# Shaping a nanobody against oxidoreductase subunit E

The surface this nanobody covers is mostly helical, with neighboring loops and a stretch near the start of the chain. It belongs to bacterial NAD(P)H-dependent oxidoreductase subunit E, possibly a single domain of it. Every structure and outcome here is computed rather than measured.

Target: MSKQFSKEKMDEYEEILTHFPNKKAALLPTLRLVEEEFGYVDTEGCKLVADLLGLSPAYVYGVLTFYTHYNREWHGR

Starting nanobody: EVQLVESGGGLVQAGGFLRLSCELRGSTLSTNIMAWFRQAPGKEREFVAGMFSSGMFVEFVKGRFTISRDNAKSTVYLQMSSLKPEDTAIYFCARVLGGARFRRTDGVDYWGRGTQVTVSS

Structure prediction before any mutation:
Amino acid sequence: MSKQFSKEKMDEYEEILTHFPNKKAALLPTLRLVEEEFGYVDTEGCKLVADLLGLSPAYVYGVLTFYTHYNREWHGR
Amino acid sequence: EVQLVESGGGLVQAGGFLRLSCELRGSTLSTNIMAWFRQAPGKEREFVAGMFSSGMFVEFVKGRFTISRDNAKSTVYLQMSSLKPEDTAIYFCARVLGGARFRRTDGVDYWGRGTQVTVSS
């Protein structure tokens, strides 16, 4: 099922870009943004982030796997 | 060579509807970022809606314009409803580079020739 990424979240994404020197540095904040929008980041969410940042889906997926481990540690405390 | 062929524009009364089509030739639609922009007389091109390669989408004309695609037909659509005279513009199909700011025209690597939409009061 196709999902809509809101204009509001696109505006937030543009703001994120102003605070980071390159697209790879914006990766974790952008993944968090997608998670906020949908409640999770699945394969389609990874592809969205890859499109936005000009990164490979495989790279994004690898970082997501690492980020998911860290996020659980943060919030589970 | 990538080509974008728009169709479906025309003259319509206010409150009416139109469906614009954009056929992508020379590339696979499902691996591309596609967008609709519009340009009213005397104004700059502005972003209307976008379709990411995943099939996720964003729409800036809230509640009135819907973007969709049919990968088998290599075609992206813009369904326009509740049309208003201020929607009068040339509508352009565009392919956007990955990593580009999708709302900006400098991120577009291929433009269609455009299709005129005129909404009379």
């Amino acid at each position: 099922m196709s999902k809509q990424f809101s204009k509001e979240k696109m505006d937030e994404y543009e703001e994120i870009l102003t605070h980071f020197p390159n697209k790879k540095a914006a990766l974790l904040p952008t993944l968090r943004l997608v998670e906020e929008e949908f409640g999770y980041v699945d394969t389609e969410g990874c592809k969205l982030v890859a499109d936005l940042l000009g990164l490979s889906p495989a790279y994004v997926y690898g970082v997501l796997t690492f980020y998911t481990h860290y996020n659980r540690e943060w919030h589970g405390r | 060579e990538v080509q974008l062929v728009e169709s479906g524009g025309g003259l319509v009364q206010a409150g009416g509807f139109l469906r614009l089509s954009c056929e992508l030739r020379g590339s696979t639609l499902s691996t591309n970022i596609m967008a609709w922009f519009r340009q009213a007389p005397g104004k700059e091109r502005e972003f209307v809606a976008g379709m990411f390669s995943s099939g996720m989408f964003v729409e800036f004309v809230k509640g009135r314009f819907t973007i969709s695609r049919d990968n088998a037909k290599s075609t992206v659509y813009l369904q326009m409803s509740s049309l208003k005279p201020e929607d009068t513009a040339i509508y352009f199909c565009a392919r956007v580079l990955g990593g580009a700011r999708f709302r900006r025209t400098d991120g577009v690597d291929y433009w269609g020739r455009g299709t005129q939409v005129t909404v009379s009061s």

Numbering is sequential along each chain, with no antibody scheme applied. Replacements are always in the binder, whose binding loops are called CDRs. Each variant is built on and compared with the template, the best design so far.

## Variant 1

Problem: True or false: F52R weakens predicted binding.

Solution: True, greatly. In CDR2, F52 rests against target L48, D51 and L52, while the arginine variant finds no reliable placement. Burying a charge beside leucines is probably costly, even with an aspartate nearby.

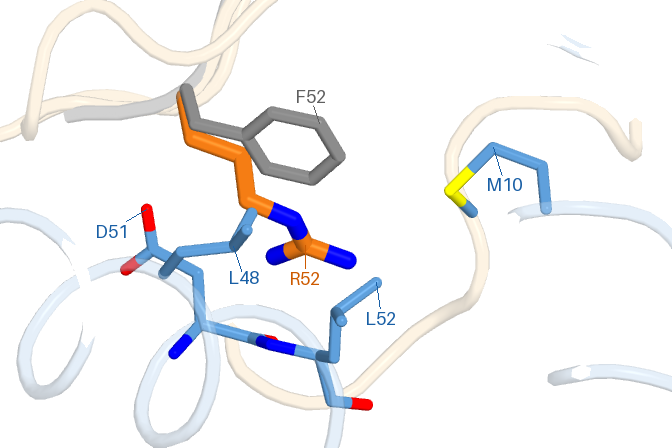
F52R overlaid on the earlier pose near target M10, L48, D51 and L52, with the old side chain gray, the new orange and target residues blue. Dashes in these pictures mark polar contacts in a single prediction; a bond that most other predictions lack is treated as absent in the text.

## Variant 2

Problem: Is G55S with F57D and V58L predicted to bind more or less avidly than the template?

Solution: Far less avidly. In the template's CDR2, G55 grazes target S2, V58 meets target M10, and F57 lies along target S2, K3 and Q4, hydrogen-bonding backbone to backbone with K3 and F5. The variant docks unconvincingly, and no single replacement can be blamed.

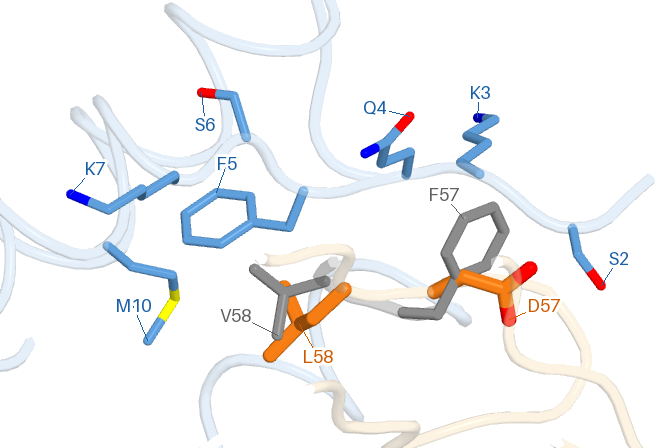
V58L and F57D overlaid on the earlier pose along target S2 to K7 and M10.

## Variant 3

Problem: Sort I33R with R103L by predicted binding: stronger, weaker or unchanged.

Solution: Much weaker, with no dependable complex. I33 in CDR1 touches target D51, and R103 in CDR3 forms a salt bridge with target D11 despite the like charge of target K7 nearby. Losing that bridge or crowding position 33 could be responsible.

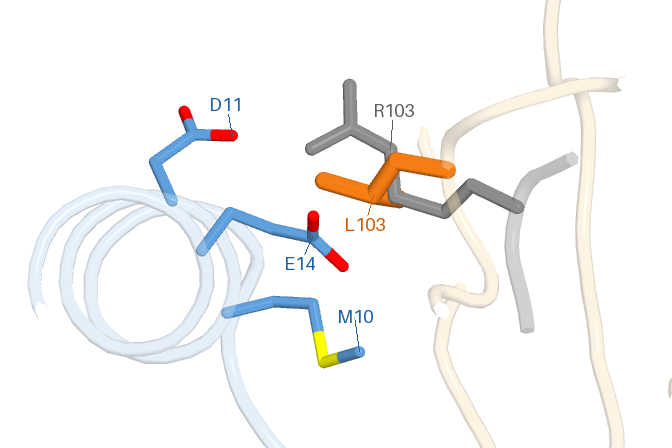
R103L beside target M10, D11 and E14.

## Variant 4

Problem: Is S53D with F57L and F102L expected to bind more tightly than the template?

Solution: No, far less tightly, and its position is uncertain. S53 hydrogen-bonds to target D51, which an aspartate might repel. The rings of F57, along target S2 to Q4, and F102, against target M10, also disappear, so the cause is unresolved.

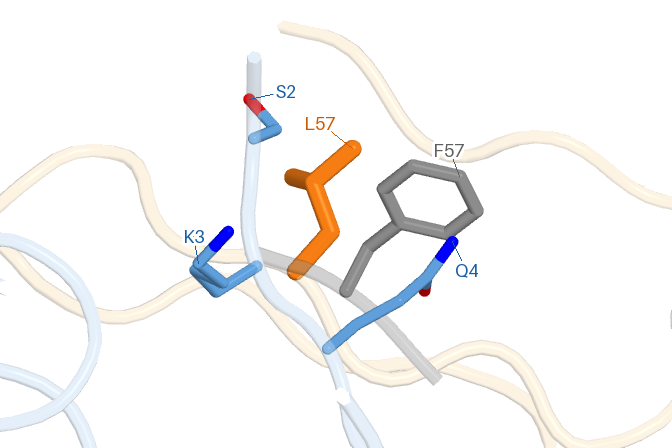
F57L, one of this variant's replacements, near target S2, K3 and Q4.

## Variant 5

Problem: How does F57L alone change predicted engagement?

Solution: It weakens engagement sharply, leaving no trustworthy docking. Leucine can make the same backbone bonds, so the flat ring probably helps hold the target's S2 to Q4 stretch in place. This replacement could by itself account for variant 4.

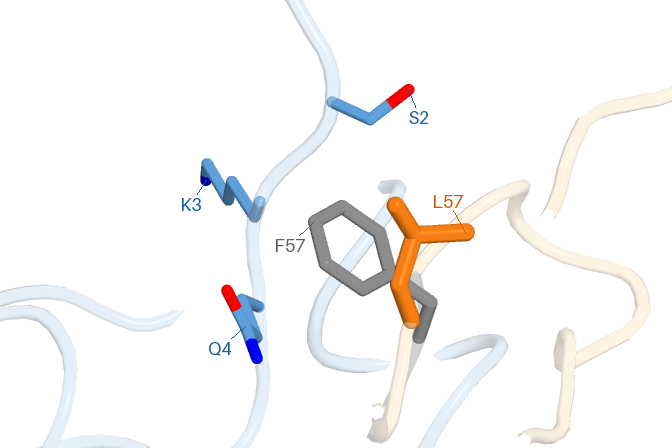
F57L alone against target S2, K3 and Q4.

## Variant 6

Problem: True or false: G55A lowers predicted affinity.

Solution: True, by a wide margin. G55 only brushes target S2, yet an added methyl group leaves the complex unsettled. The loop may need glycine's backbone freedom, or have no room for a side chain.

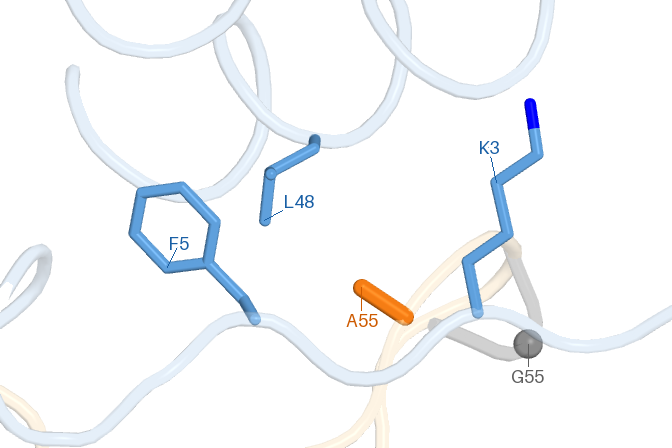
G55A overlaid on the earlier pose near target K3, F5 and L48.

## Variant 7

Problem: Does F52Y with S53D bind more or less avidly in the model?

Solution: Much less avidly, without a credible placement. Tyrosine brings a hydroxyl to the ring that meets target L48 and L52, and aspartate puts a negative charge where serine bonds to target D51. Either could hurt.

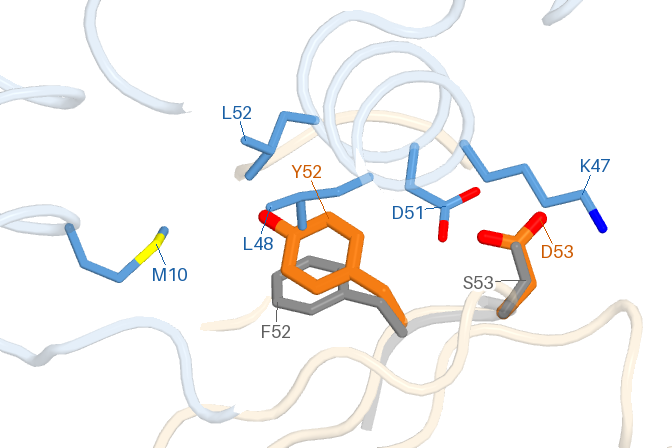
F52Y and S53D overlaid on the earlier pose by target M10, K47, L48, D51 and L52.

## Variant 8

Problem: Is G55R a predicted stronger binder, a weaker binder or no change?

Solution: A far weaker binder. The light touch on target S2 gives way to no reliable arrangement. Since small alanine and long arginine both fare badly, glycine itself seems to matter.

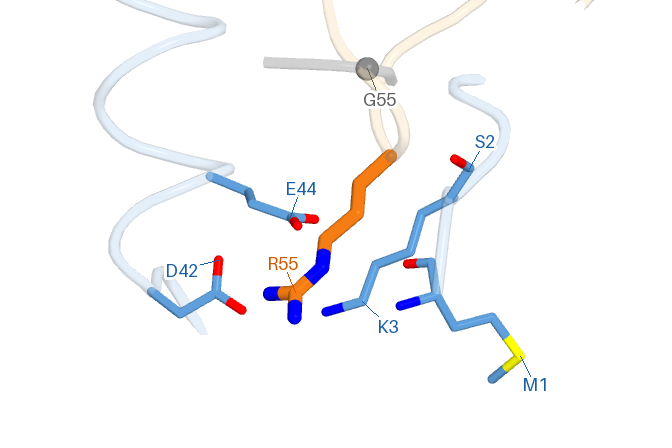
G55R overlaid on the earlier pose near target M1, S2, K3, D42 and E44.

## Variant 9

Problem: Is A100I with R103W predicted to bind more tightly?

Solution: No, less tightly. In CDR3, isoleucine skims target L52 just as alanine does. Tryptophan lies against target M10 and E14 but gives up the salt bridge to target D11. Binder F52, R101 and F102 gain packing, which apparently fails to compensate, though the replacements are not separated.

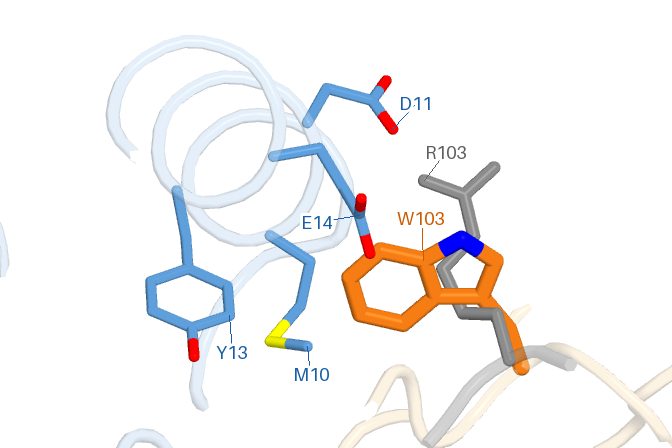
R103W beside target M10, D11, Y13 and E14.

## Variant 10

Problem: What do F52P, S53N and R101W do to modelled engagement?

Solution: They weaken it severely, and no clear binding mode emerges. The ring against target L48 and L52, the serine bonded to target D51 and the CDR3 salt bridge to target E14 all go at once. Any of these losses could matter.

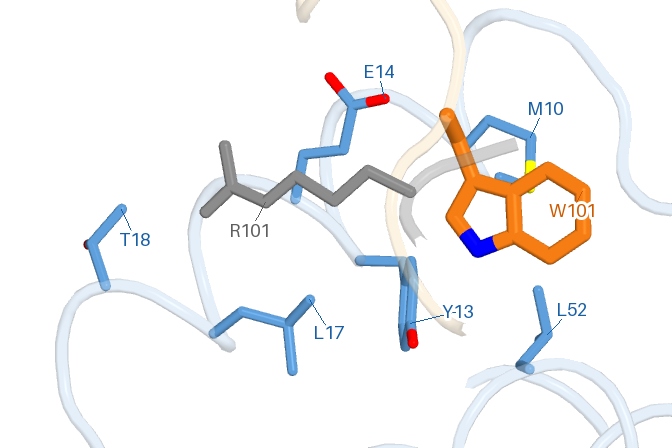
R101W among target M10, Y13, E14, L17, T18 and L52.

## Variant 11

Problem: True or false: F52V with M56Y and G99I weakens predicted binding.

Solution: True, drastically, with no dependable docking. Valine shrinks position 52, and tyrosine replaces a CDR2 methionine lying among target K3, F38, E44 and L48. Isoleucine may crowd CDR3 where the G99 backbone bonds to target K23 and D51. Their effects cannot be separated here.

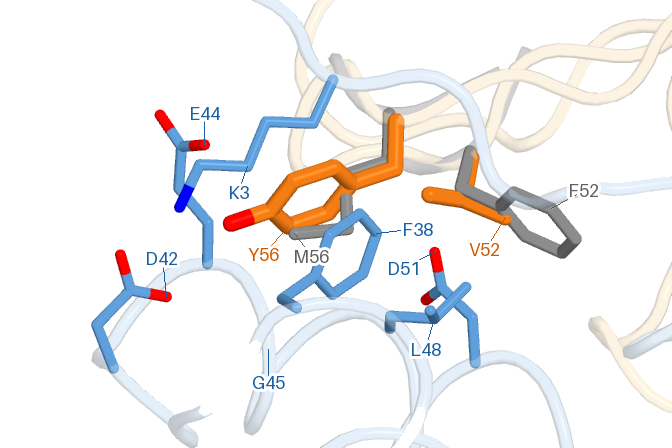
M56Y and F52V overlaid on the earlier pose near target K3, F38, E44, L48 and D51.

## Variant 12

Problem: Is M56Y alone predicted to bind more or less avidly?

Solution: More avidly, and it becomes the template. Tyrosine keeps methionine's contacts and adds target G45, suggesting that a ring fills this hollow better. Binder R103 gains a salt bridge to target E14, while F57 leaves target S2. Variant 11's drop therefore probably involves F52V, G99I or both.

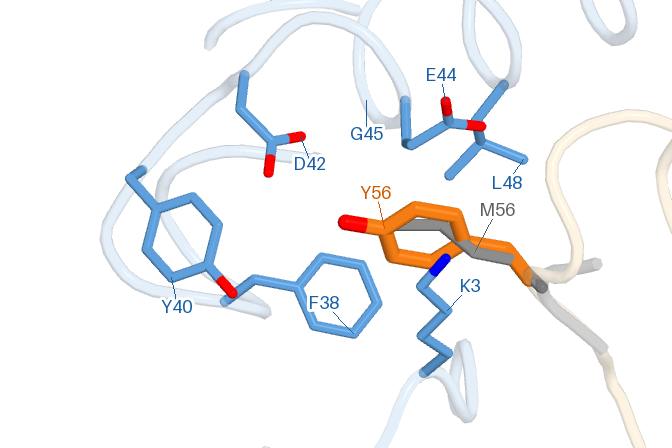
M56Y among target K3, F38, Y40, D42, E44, G45 and L48.

## Variant 13

Problem: Classify A100P by expected binding: stronger, weaker or unchanged.

Solution: Much weaker. Alanine has no steady target contact here, whereas proline reaches target L17, and binder G99 loses its backbone bond to target K23. These shifts alone do not explain so large a drop.

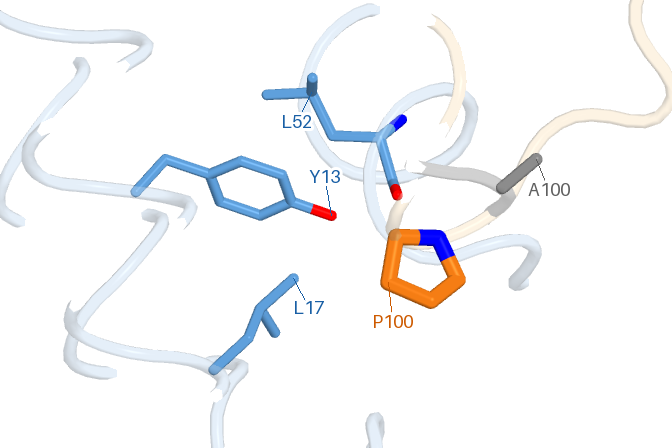
A100P near target Y13, L17 and L52, with the old binder laid onto the new pose.

## Variant 14

Problem: Does S54G with G98A and A100P bind more tightly in the model?

Solution: No, about as tightly, so the template stays. Binder position 54 trades packing against target E44 and K47 for a backbone bond to target K3. A98 settles against target D51, and F52 reaches target M10. Proline again meets target L17 and the bond to target K23 again goes, so the accompanying replacements seem to offset its cost.

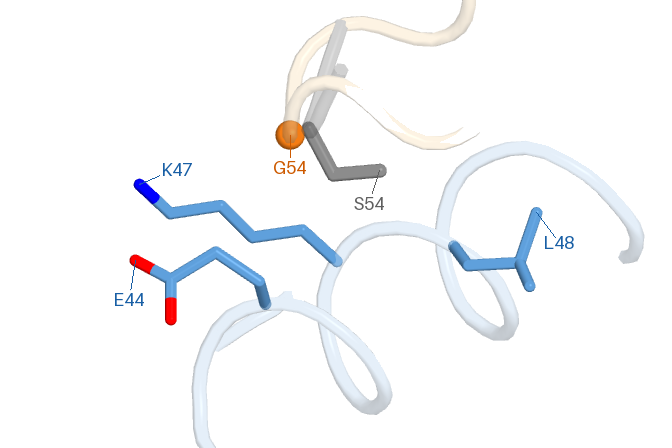
S54G beside target E44, K47 and L48.

## Variant 15

Problem: How does F57W alter predicted engagement?

Solution: It leaves engagement about the same and is not kept. Tryptophan preserves the backbone bonds to target K3 and F5, shifts its packing from K3 to S2 and hydrogen-bonds to S2. Unlike leucine, another aromatic ring appears to serve.

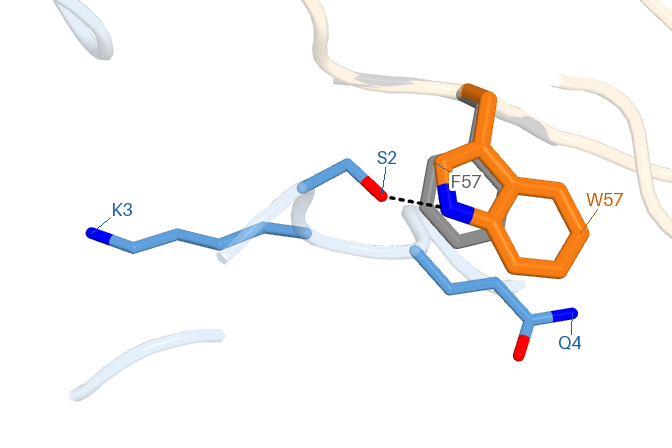
F57W along target S2, K3 and Q4.

## Variant 16

Problem: True or false: F57W with V58I makes a weaker predicted binder.

Solution: False; binding barely shifts, and the template stays. W57 retains the backbone pairing, and isoleucine extends valine's contact with target M10 to F5 and S6. Binder F52 reaches target M10 and G55 bonds to target S2, yet the extra contacts bring no evident benefit.

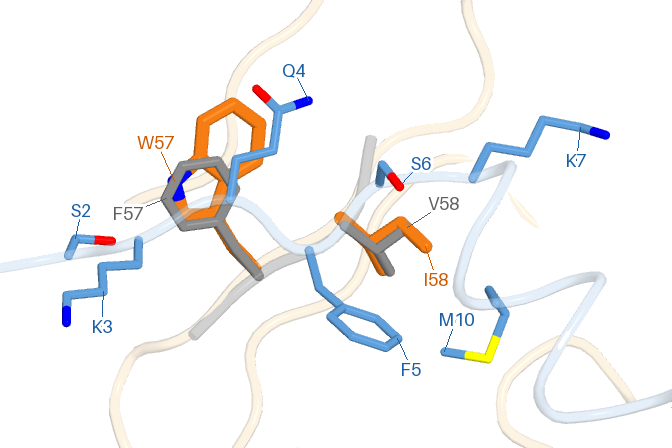
F57W and V58I along target S2 to K7 and M10.

## Variant 17

Problem: Is S53T with F57W and G98A expected to bind more or less avidly?

Solution: More avidly, and all three carry forward. Threonine keeps serine's hydrogen bonds to target D51 and adds packing there. W57 keeps the backbone pairing, while A98, like glycine, only grazes target D51 and G54. Framework F60 gains target M10, and R103 loses its bridge to target E14. Threonine is a plausible contributor but is not tested alone.

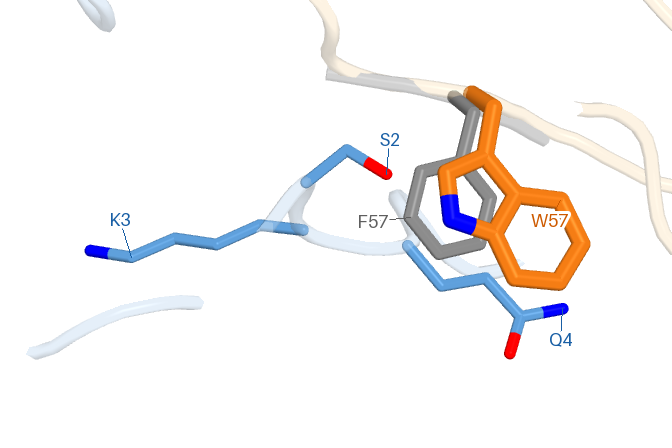
F57W, one of this variant's replacements, beside target S2, K3 and Q4.

## Variant 18

Problem: Sort S54G with F102L by predicted binding: stronger, weaker or unchanged.

Solution: Stronger, making this the template. Glycine eases binder position 54 away from target E44 and K47. Leucine meets target M10, whereas the template's F102 lies against target D51 and L52. Binder Y56 gains a hydrogen bond to target D42. CDR2 may seat better, but neither replacement earns sole credit.

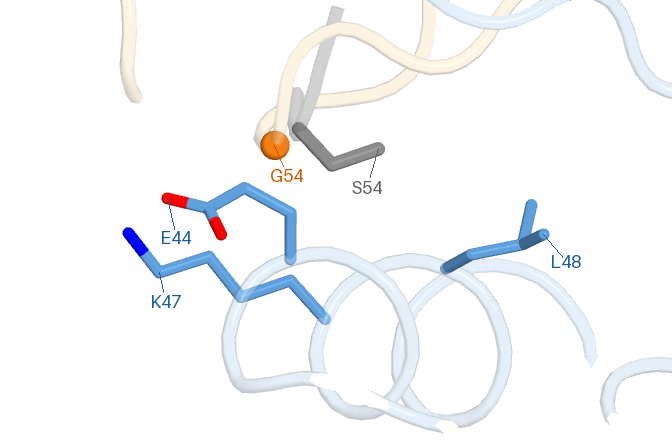
S54G near target E44, K47 and L48.

## Variant 19

Problem: Is F52D predicted to bind more tightly than the template?

Solution: No, far less tightly, with no convincing complex. The template's F52 nestles among target M10, L48, D51 and L52. Aspartate removes that nonpolar surface and probably repels D51.

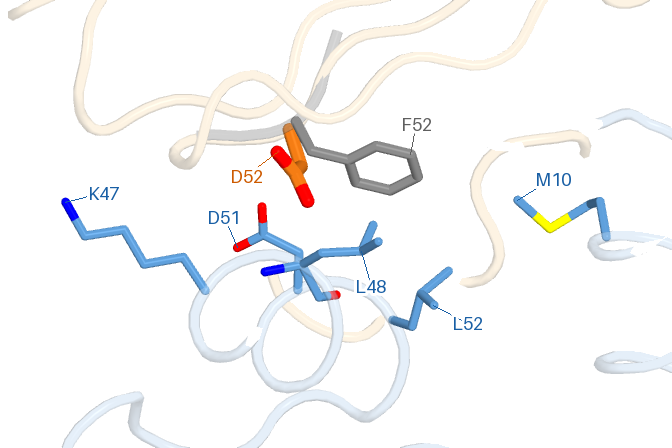
F52D overlaid on the earlier pose by target M10, K47, L48, D51 and L52.

## What this target wants

The best design is variant 18, carrying S53T, S54G, M56Y, F57W, G98A and F102L. Its interface is modelled with confidence, and it is predicted to bind far better than the start.

Final nanobody: EVQLVESGGGLVQAGGFLRLSCELRGSTLSTNIMAWFRQAPGKEREFVAGMFTGGYWVEFVKGRFTISRDNAKSTVYLQMSSLKPEDTAIYFCARVLAGARLRRTDGVDYWGRGTQVTVSS

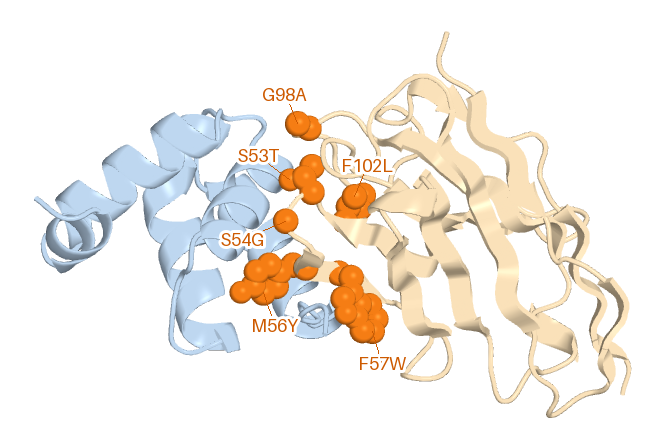
The final complex, with the target pale blue, the binder pale orange and the side chains that differ from the start as orange spheres.

The predictions favor an aromatic CDR2: phenylalanine at 52 against target M10, L48 and L52, tyrosine at 56 between target F38 and L48, and phenylalanine or tryptophan at 57, whose backbone pairs with target K3 and F5. They favor glycine at 55 and a small hydroxyl side chain at 53 for target D51.

Around this core, the favored design covers target M10 with nonpolar V58, F60 and L102, bonds the G99 backbone to target K23 and D51, and pairs R101 and R103 with target E14 and D11. Support for these choices, and for T53, G54 and A98, comes from contacts and combined replacements only.

The predictions argue against charge at 52, a side chain at 55, leucine at 57 and proline at 100 on its own. Added contacts do not reliably improve predicted binding.